# Nanobody mutations at an interface with FdhD

The target is the bacterial sulfur carrier protein FdhD.

Target sequence: MTPKDSFLCDVLEYSAGAFAETSISAIAEIPLAIYLNGRKVIRLLCTGKDPEALAVGFLKSEGFLKDRNDLIEIEVEEKSRSLCVHISAHCPPFSEDAAGGSVILGSSGGAGFDKNPDPVSEINPHSDLKVSAEEILFLMRELDGRSELFRVTGGCHNAALCEPGRILIFCEDLGRHNAIDMICGKCFLEDIDTRDKLIVTTGRIGSEILVKALRIGVSVLASRSAATRLSIHLARKTGMTLIGYVRKNRLTVYNHAGRIKGIS

Starting nanobody, numbered sequentially along the chain: QVKLQESGGGLVQPGESLTLSCAVSVRISSLKQVGWYRQAPGKQREMVASISITDRLTYLDSVKGRFTVSRDNTKNTVKLQMNSLKPEDTAIYYCNAVRWSGGKDVDYWGQGTQVTVSS

This is the structural model for those sequences.
């Protein structure tokens, strides 16, 4: 089957001083609505890949789900150009206003969901995981090498759950938050212990991505891109190891929290 | 309730190949694990191959390198490619799915399909 996460488009390419007609692949945008116990939580855009993992991961990483044992059922409703995921679970009630959906401008701009039921400040990573800079550089190269969708479209973000020497779970989507949530969902559904694992990703680390990583339960988060001031502050308060600007032969350590080899 | 229907069994000569297929009545992406078990006469049912929601693969040592399990989430099918078949592979092959439901892992089974490798 041809993947439905991208579509061919006729374009003009300028190269060597001339335009030529050609075709390129462009990434898909598919609306996905997530329902919890009959109430809409959010509507987001995704590639349509693994909608169950994305939806469960969103709910877990945003604090709506805590224990895998509370999950009752997942049902996907496919429509011609959109998806709905209906999740049934034992969880505290939530306000639809508190669940309402998109990034909010203002003082909490990148935070997303001020109405999350659990305060993230109570989550403290406690792992003896140690990782070298060279291992993080290696994992980022491996992440880049895995994405055919990025190679073809340039329009996606990637994330992986890793141990120091290898990638365990690879996820990609058009949105950086979605790639993280898909990892979360797969870990939640398969009951994977995340405490001795790290996440590498391609997108900017805002406070909302840091909060998601904390709720996933990893102790180390690394990105090809920058972290925001608020995410650095939160990492330092919680003890999350935070790394950015991971490139071919360099990286920036915003907070090592005792988990980076070679730092006293 | 998950329903599983196997197909593709039959009688073959040693060294030949077969592909088993299993139609699954629910989205495979909602299942913790899918795979294949087999039972030879007078023996206990044993796991042959499985693939998890994270694409972790597990194979019985005696089939490693010869058998390949795969899933197609779009078609809701699980396949077992069996190459270099041996008389010892003769068994009823069962499709298996594990669904997380109500805090427990629940196993579902197909009716089985016979694979016979002549000696």
């Amino acid at each position: 089957m041809t993947p439905k996460d991208s579509f061919l488009c006729d374009v003009l390419e300028y190269s060597a001083g001339a335009f030529a007609e050609t075709s390129i692949s462009a990434i898909a945008e598919i609306p996905l609505a997530i329902y919890l116990n009959g109430r809409k939580v959010i509507r987001l855009l995704c590639t349509g890949k693994d909608p169950e993992a994305l939806a469960v991961g969103f709910l877990k990483s945003e604090g709506f789900l805590k224990d895998r044992n509370d999950l009752i059922e997942i049902e996907v409703e496919e429509k011609s150009r959109s998806l709905c995921v209906h999740i049934s679970a034992h969880c505290p009630p939530f306000s639809e206003d508190a669940a309402g959906g998109s990034v909010i401008l203002g003082s909490s701009g990148g935070a997303g969901f001020d109405k999350n039921p659990d305060p993230v400040s109570e989550i403290n990573p406690h792992s003896d995981l140690k990782v070298s800079a060279e291992e993080i550089l290696f994992l980022m190269r491996e992440l880049d090498g895995r994405s055919e969708l990025f190679r073809v479209t340039g329009g996606c973000h990637n994330a992986a759950l890793c141990e120091p020497g290898r990638i365990l779970i690879f996820c990609e989507d058009l949105g950086r938050h979605n790639a993280i949530d898909m990892i979360c969902g797969k870990c939640f559904l398969e009951d994977i212990d995340t405490r001795d694992k790290l996440i590498v990703t391609t997108g900017r680390i805002g406070s909302e991505i840091l909060v998601k990583a904390l709720r996933i339960g990893v102790s180390v988060l690394a990105s090809r891109s920058a972290a925001t001031r608020l995410s650095i502050h939160l990492a330092r308060k919680t003890g999350m190891t935070l790394i950015g600007y991971v490139r071919k032969n360099r990286l920036t350590v915003y907070n090592h929290a005792g988990r980076i080899k070679g730092i006293s | 309730q998950v329903k599983l229907q196997e197909s593709g069994g039959g009688l073959v000569q040693p060294g030949e190949s077969l592909t088993l297929s299993c139609a699954v009545s629910v989205r495979i992406s909602s299942l913790k694990q899918v795979g294949w078990y087999r039972q030879a006469p007078g023996k206990q049912r044993e796991m042959v191959a499985s693939i998890s929601i994270t694409d972790r693969l597990t194979y019985l040592d005696s089939v490693k390198g010869r058998f390949t399990v795969s899933r197609d989430n779009t078609k809701n099918t699980v396949k077992l490619q069996m190459n270099s078949l041996k008389p010892e592979d003769t068994a009823i092959y069962y499709c298996n799915a594990v669904r997380w439901s109500g805090g427990k892992d629940v196993d579902y089974w197909g009716q089985g399909t016979q694979v016979t490798v002549s000696s």

All structures and binding outcomes here are computational predictions, not measurements.

## Round 1: S30R and T54Y

The binder's S30, in CDR1, rests against target E52. Its T54, in CDR2, contacts target I169, K186 and E190 and hydrogen bonds to E190. With S30R and T54Y, the design is predicted to bind far worse, and the starting sequence remains the incumbent. No reliable pose emerges. Crowding by the larger side chains is plausible, but neither mutation can be singled out.

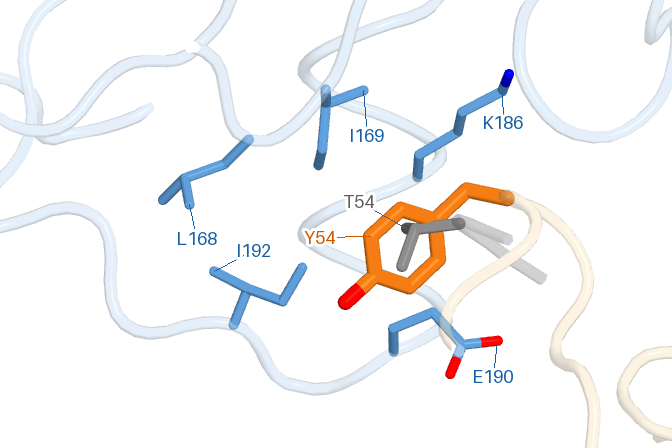
T54Y, with the old side chain gray, the new one orange, and target L168, I169, K186, E190 and I192 blue. Throughout, dashed lines are the polar contacts of just the one model drawn; some don't hold up in repeat predictions, and the text doesn't count them.

## Round 2: S29W

S29W replaces a CDR1 serine that hydrogen bonds to target E52. Predicted binding is far worse, so serine stays. The complex cannot be modelled with confidence, though a bulky indole probably makes a poor substitute for a small hydroxyl beside this carboxylate.

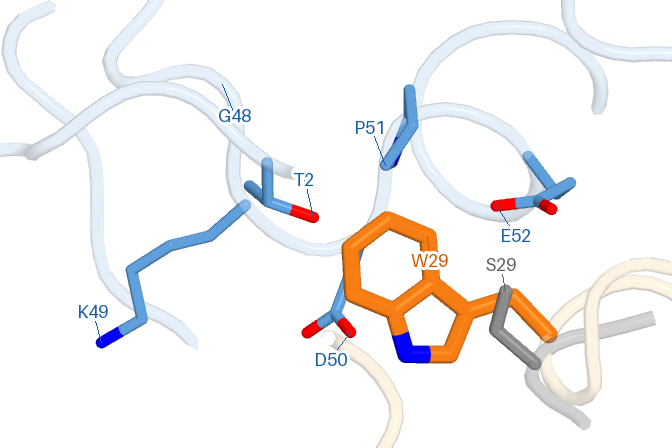
S29W near target T2, D50, P51 and E52.

## Round 3: K32R

K32R keeps a positive charge in CDR1, where the lysine lies near the similarly charged target R68. The variant is predicted to bind better and becomes the incumbent. The like charges remain close, and the only new contact is elsewhere, a hydrogen bond from the binder's G102 backbone to target E73. The local contacts do not explain the gain.

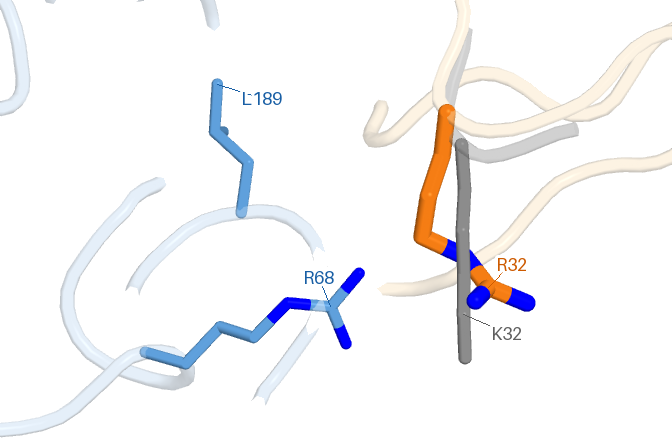
K32R beside target R68 and L189.

## Round 4: I53L and W100L

I53L changes a CDR2 residue lying against target L189 and E190. W100L replaces a CDR3 tryptophan that contacts target R68 and L71 and hydrogen bonds to the L71 backbone. Together they give better predicted binding, and both are carried forward.

Binder L53 contacts target K186 and L189, and its backbone bonds to E190. Binder L100 settles against target L71, I72 and I74, while binder S101 loses a hydrogen bond to target E73. Leucine may suit this aliphatic patch, although either mutation could account for the gain.

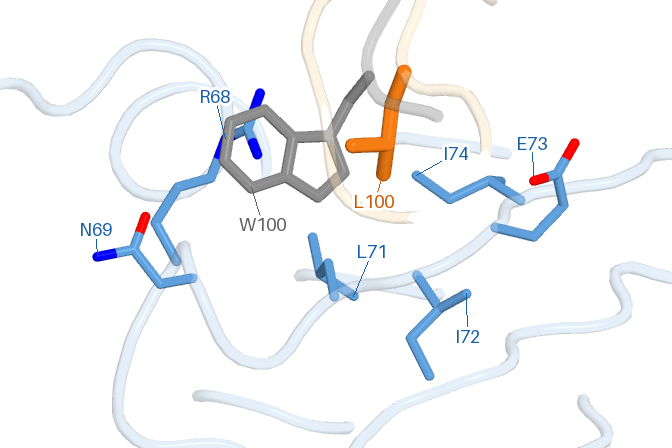
W100L among target R68, L71, I72 and I74.

## Round 5: L100F

L100F puts an aromatic ring where the binder's leucine touches target L71, I72 and I74. This design is predicted to bind worse, and leucine is retained. The phenylalanine contacts target R68 and L71, and the backbones of binder G102 and G103 lose hydrogen bonds to target E73 and I72, respectively. The ring may displace the neighboring stretch of CDR3.

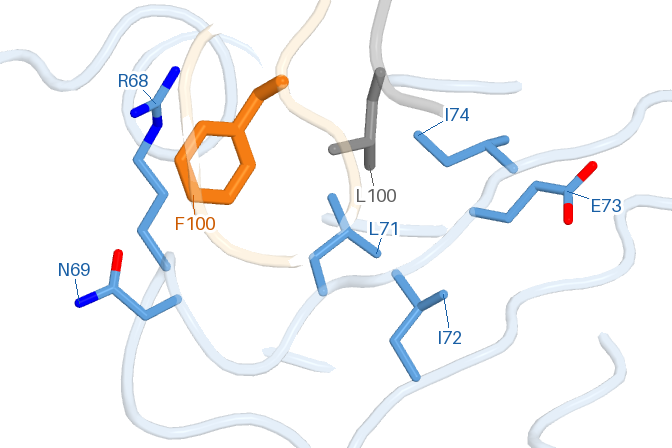
L100F with target R68, L71, I72 and I74.

## Round 6: T54V and L100P

T54V removes the CDR2 hydroxyl that bonds to target E190, and L100P replaces the CDR3 leucine on target L71, I72 and I74. The pair is predicted to bind far worse and is dropped. Binder V54 keeps its packing and backbone bond, and reaches target I192, but has no side-chain bond to E190. Binder P100 only grazes the target, and the backbone bonds of G102 and G103 are rearranged or lost. Either defect could contribute.

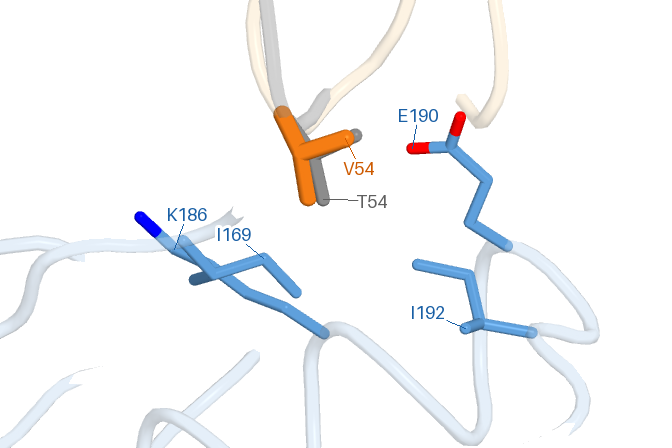
T54V near target I169, K186, E190 and I192.

## Round 7: S29R

S29R places a long cation where the CDR1 serine bonds to target E52. The prediction is for worse binding, leaving the incumbent unchanged. Arginine forms a salt bridge with target D50 and a hydrogen bond with T2, but gives up E52, as does binder S30. The new polar contacts apparently do not repay the disturbance.

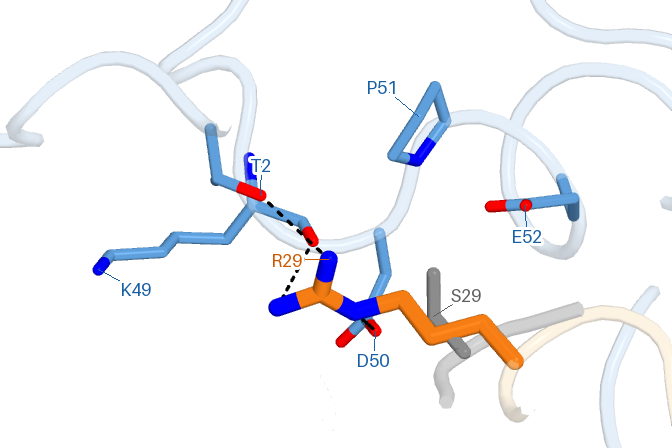
S29R beside target T2, D50 and E52.

## Round 8: S52T and T54S

S52T and T54S alter two CDR2 residues that hydrogen bond to target E190, with binder T54 also contacting target I169 and K186. The resulting design is predicted to bind better and takes over as incumbent. Both hydroxyls still bond to E190, and binder R32 now packs against that glutamate and bonds to its backbone. Moving a methyl group between the positions may refine the fit while preserving the polar network.

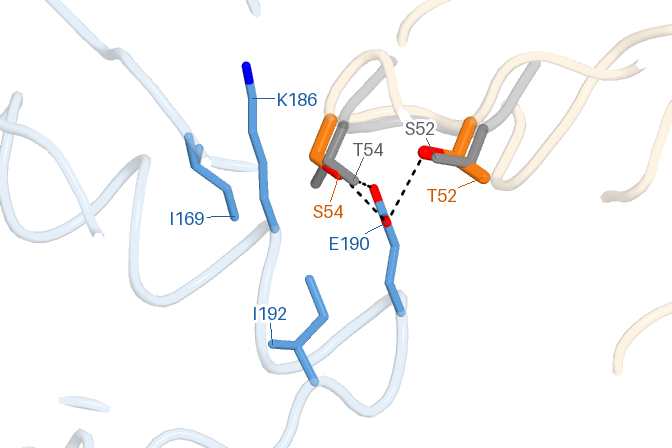
S52T and T54S with target I169, K186, E190 and I192.

## Round 9: S29T and G102K

S29T adds a methyl group to the CDR1 serine bonded to target E52. G102K gives a side chain to a CDR3 glycine whose backbone bonds to target I72 and E73. Predicted binding is essentially unchanged, and the incumbent stands. All these bonds persist, which may explain the tolerance. Binder T29 also touches target D50, and binder R32 gains a salt bridge to target D191, without evident net benefit.

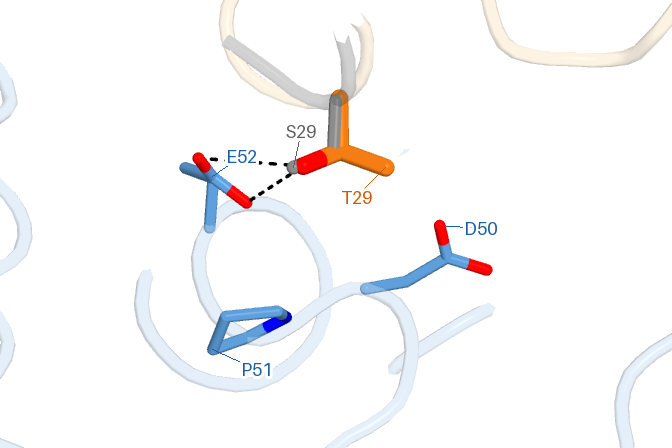
S29T near target D50, P51 and E52.

## Round 10: S29T and Q33S

S29T, at the serine bonded to target E52, now accompanies Q33S, at a CDR1 position with no persistent target contact. This combination is predicted to bind better, and both mutations are kept.

Binder T29 preserves the bond, and S33 still lacks a stable contact. Binder R27, R32 and T52 gain packing against target E52, L189 and E190, respectively, while a few other contacts lapse. Comparison with round 9 suggests an indirect contribution from Q33S, though it is not tested alone.

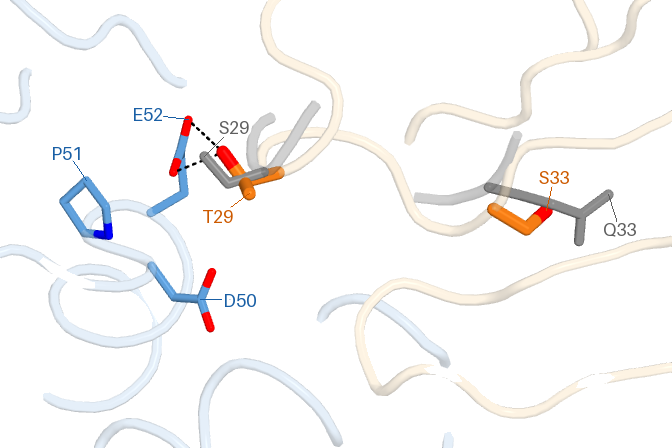
S29T and Q33S, shown with target D50, P51 and E52.

## Round 11: T29S and S101K

T29S restores serine at the CDR1 position bonded to target E52, while S101K changes a CDR3 residue that only brushes target L71 and I72. Binding is predicted to be worse, so neither is adopted. Serine keeps the E52 bond and lysine forms a salt bridge with target E73, but binder R32 loses its contacts with target L189 and the E190 backbone. Those losses may outweigh the added charge pair.

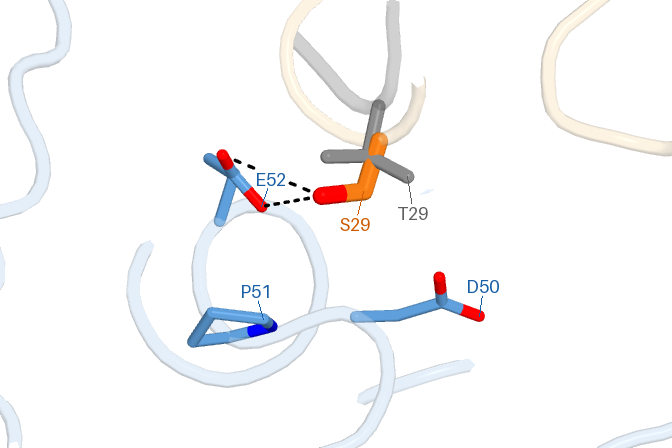
T29S beside target D50, P51 and E52.

## Round 12: T29R and L100W

Binder T29 bonds to target E52, and binder L100 now lies against target R68, L71 and F188. Introducing T29R and L100W makes predicted binding far worse, and the incumbent holds. Arginine again trades target E52 for T2 and D50. Tryptophan bonds to the target L71 backbone but misses F188, and binder G103 loses its backbone bond to L71. Earlier rounds suggest that both mutations carry a cost.

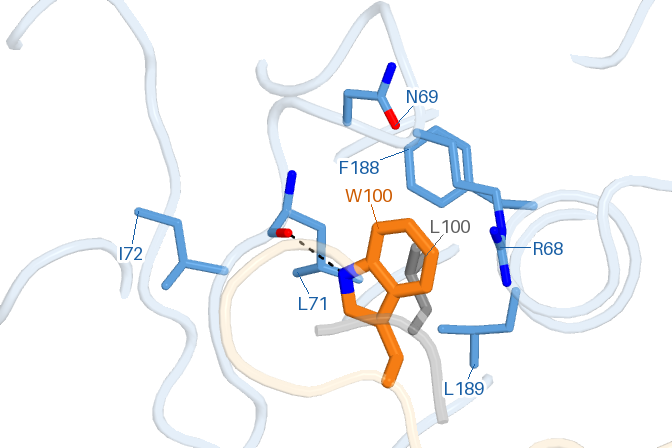
L100W among target R68, L71, I72 and F188.

## Round 13: L100T

L100T substitutes a smaller, polar residue for the CDR3 leucine contacting target R68, L71 and F188. The variant is predicted to bind worse and is set aside. Threonine touches and hydrogen bonds to R68 but loses L71 and F188, and the loop's backbone bonds switch partners. Lost hydrophobic contact is a likely cause.

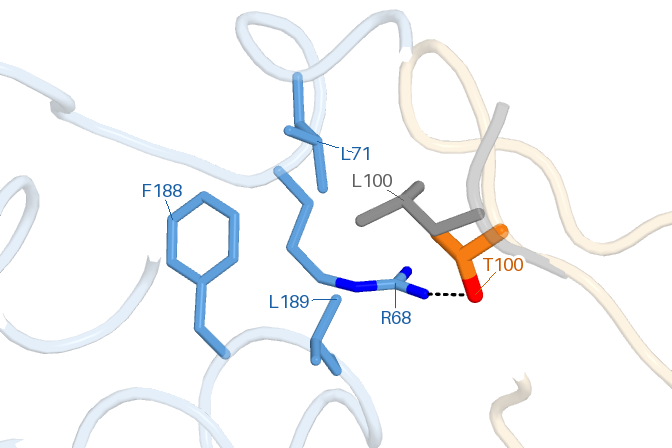
L100T near target R68, L71, F188 and L189.

## Round 14: R32W

R32W replaces the CDR1 arginine that sits near target R68, contacts L189 and E190, and bonds to the E190 backbone. Far worse binding is predicted, so arginine stays. Tryptophan finds no lasting contact, and binder R27 loses its salt bridge to target E52 and its packing against V76. Any relief of charge repulsion seems small beside this disruption of CDR1.

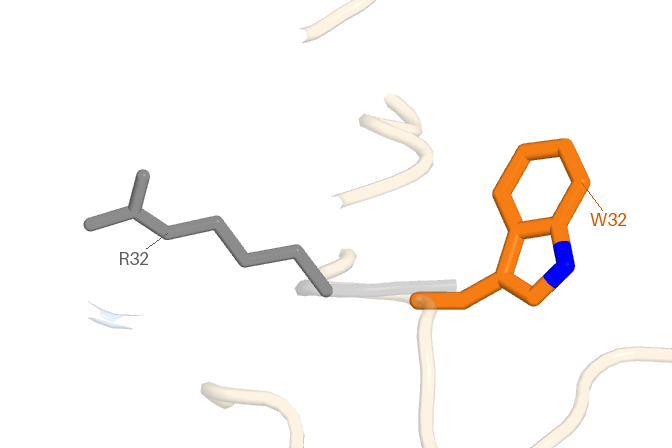
R32W, with the old binder laid onto the new pose and no target residue close enough to draw.

## Round 15: G102K

G102K alone changes the CDR3 glycine whose backbone pairs with that of target I72. The design is predicted to bind about as well as the incumbent, which is retained. The backbone bond survives and the lysine side chain adds no contact, suggesting that this position works mainly through its backbone.

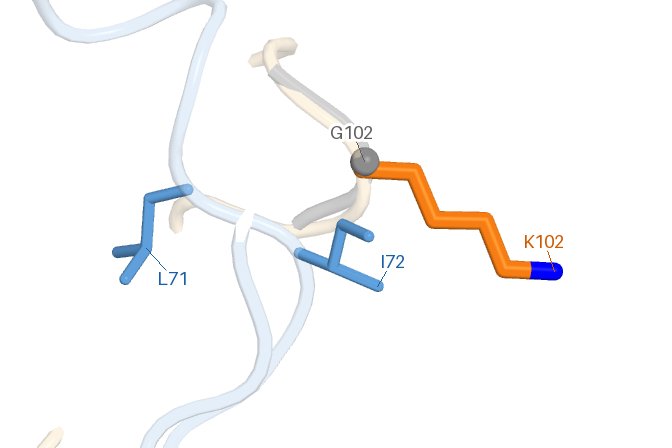
G102K beside target L71 and I72.

## The final design and what the predictions favor

The best design is the incumbent from round 10, carrying S29T, K32R, Q33S, S52T, I53L, T54S and W100L. It is predicted to bind far better than the starting nanobody, and its interface is modelled with confidence.

Final sequence: QVKLQESGGGLVQPGESLTLSCAVSVRITSLRSVGWYRQAPGKQREMVASITLSDRLTYLDSVKGRFTVSRDNTKNTVKLQMNSLKPEDTAIYYCNAVRLSGGKDVDYWGQGTQVTVSS

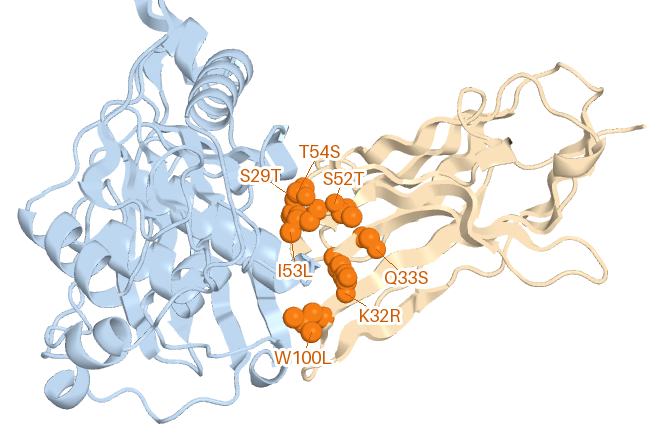
The final complex, with the target pale blue, the binder pale orange and the side chains that differ from the start as orange spheres.

The predictions favor a binder that surrounds target E190 with polar partners: small hydroxyl residues at binder positions 52 and 54, a salt bridge from R56, and R32 reaching the glutamate's backbone. Binder L53 adds packing against target K186 and L189.

At a second acidic site, binder R27 pairs with target E52 and E78, while binder S30 rests against E52 and a serine or threonine at position 29 hydrogen bonds to it. In CDR3, leucine is the favored residue among those tried at position 100, where it meets target R68, L71 and F188. The backbones of binder G102 and G103 pair with target I72 and L71, and binder D105 forms a salt bridge with target R68. The roles of binder R27, R56, G103 and D105 rest on modelled contacts alone.

The predictions disfavor bulky residues at binder position 29, tryptophan at 32, and aromatic or small polar residues at 100. Enlarging positions 30 and 54, or combining valine at 54 with proline at 100, also fares poorly, though only as paired evidence. A new salt bridge is not expected to help reliably when it comes at the cost of existing contacts.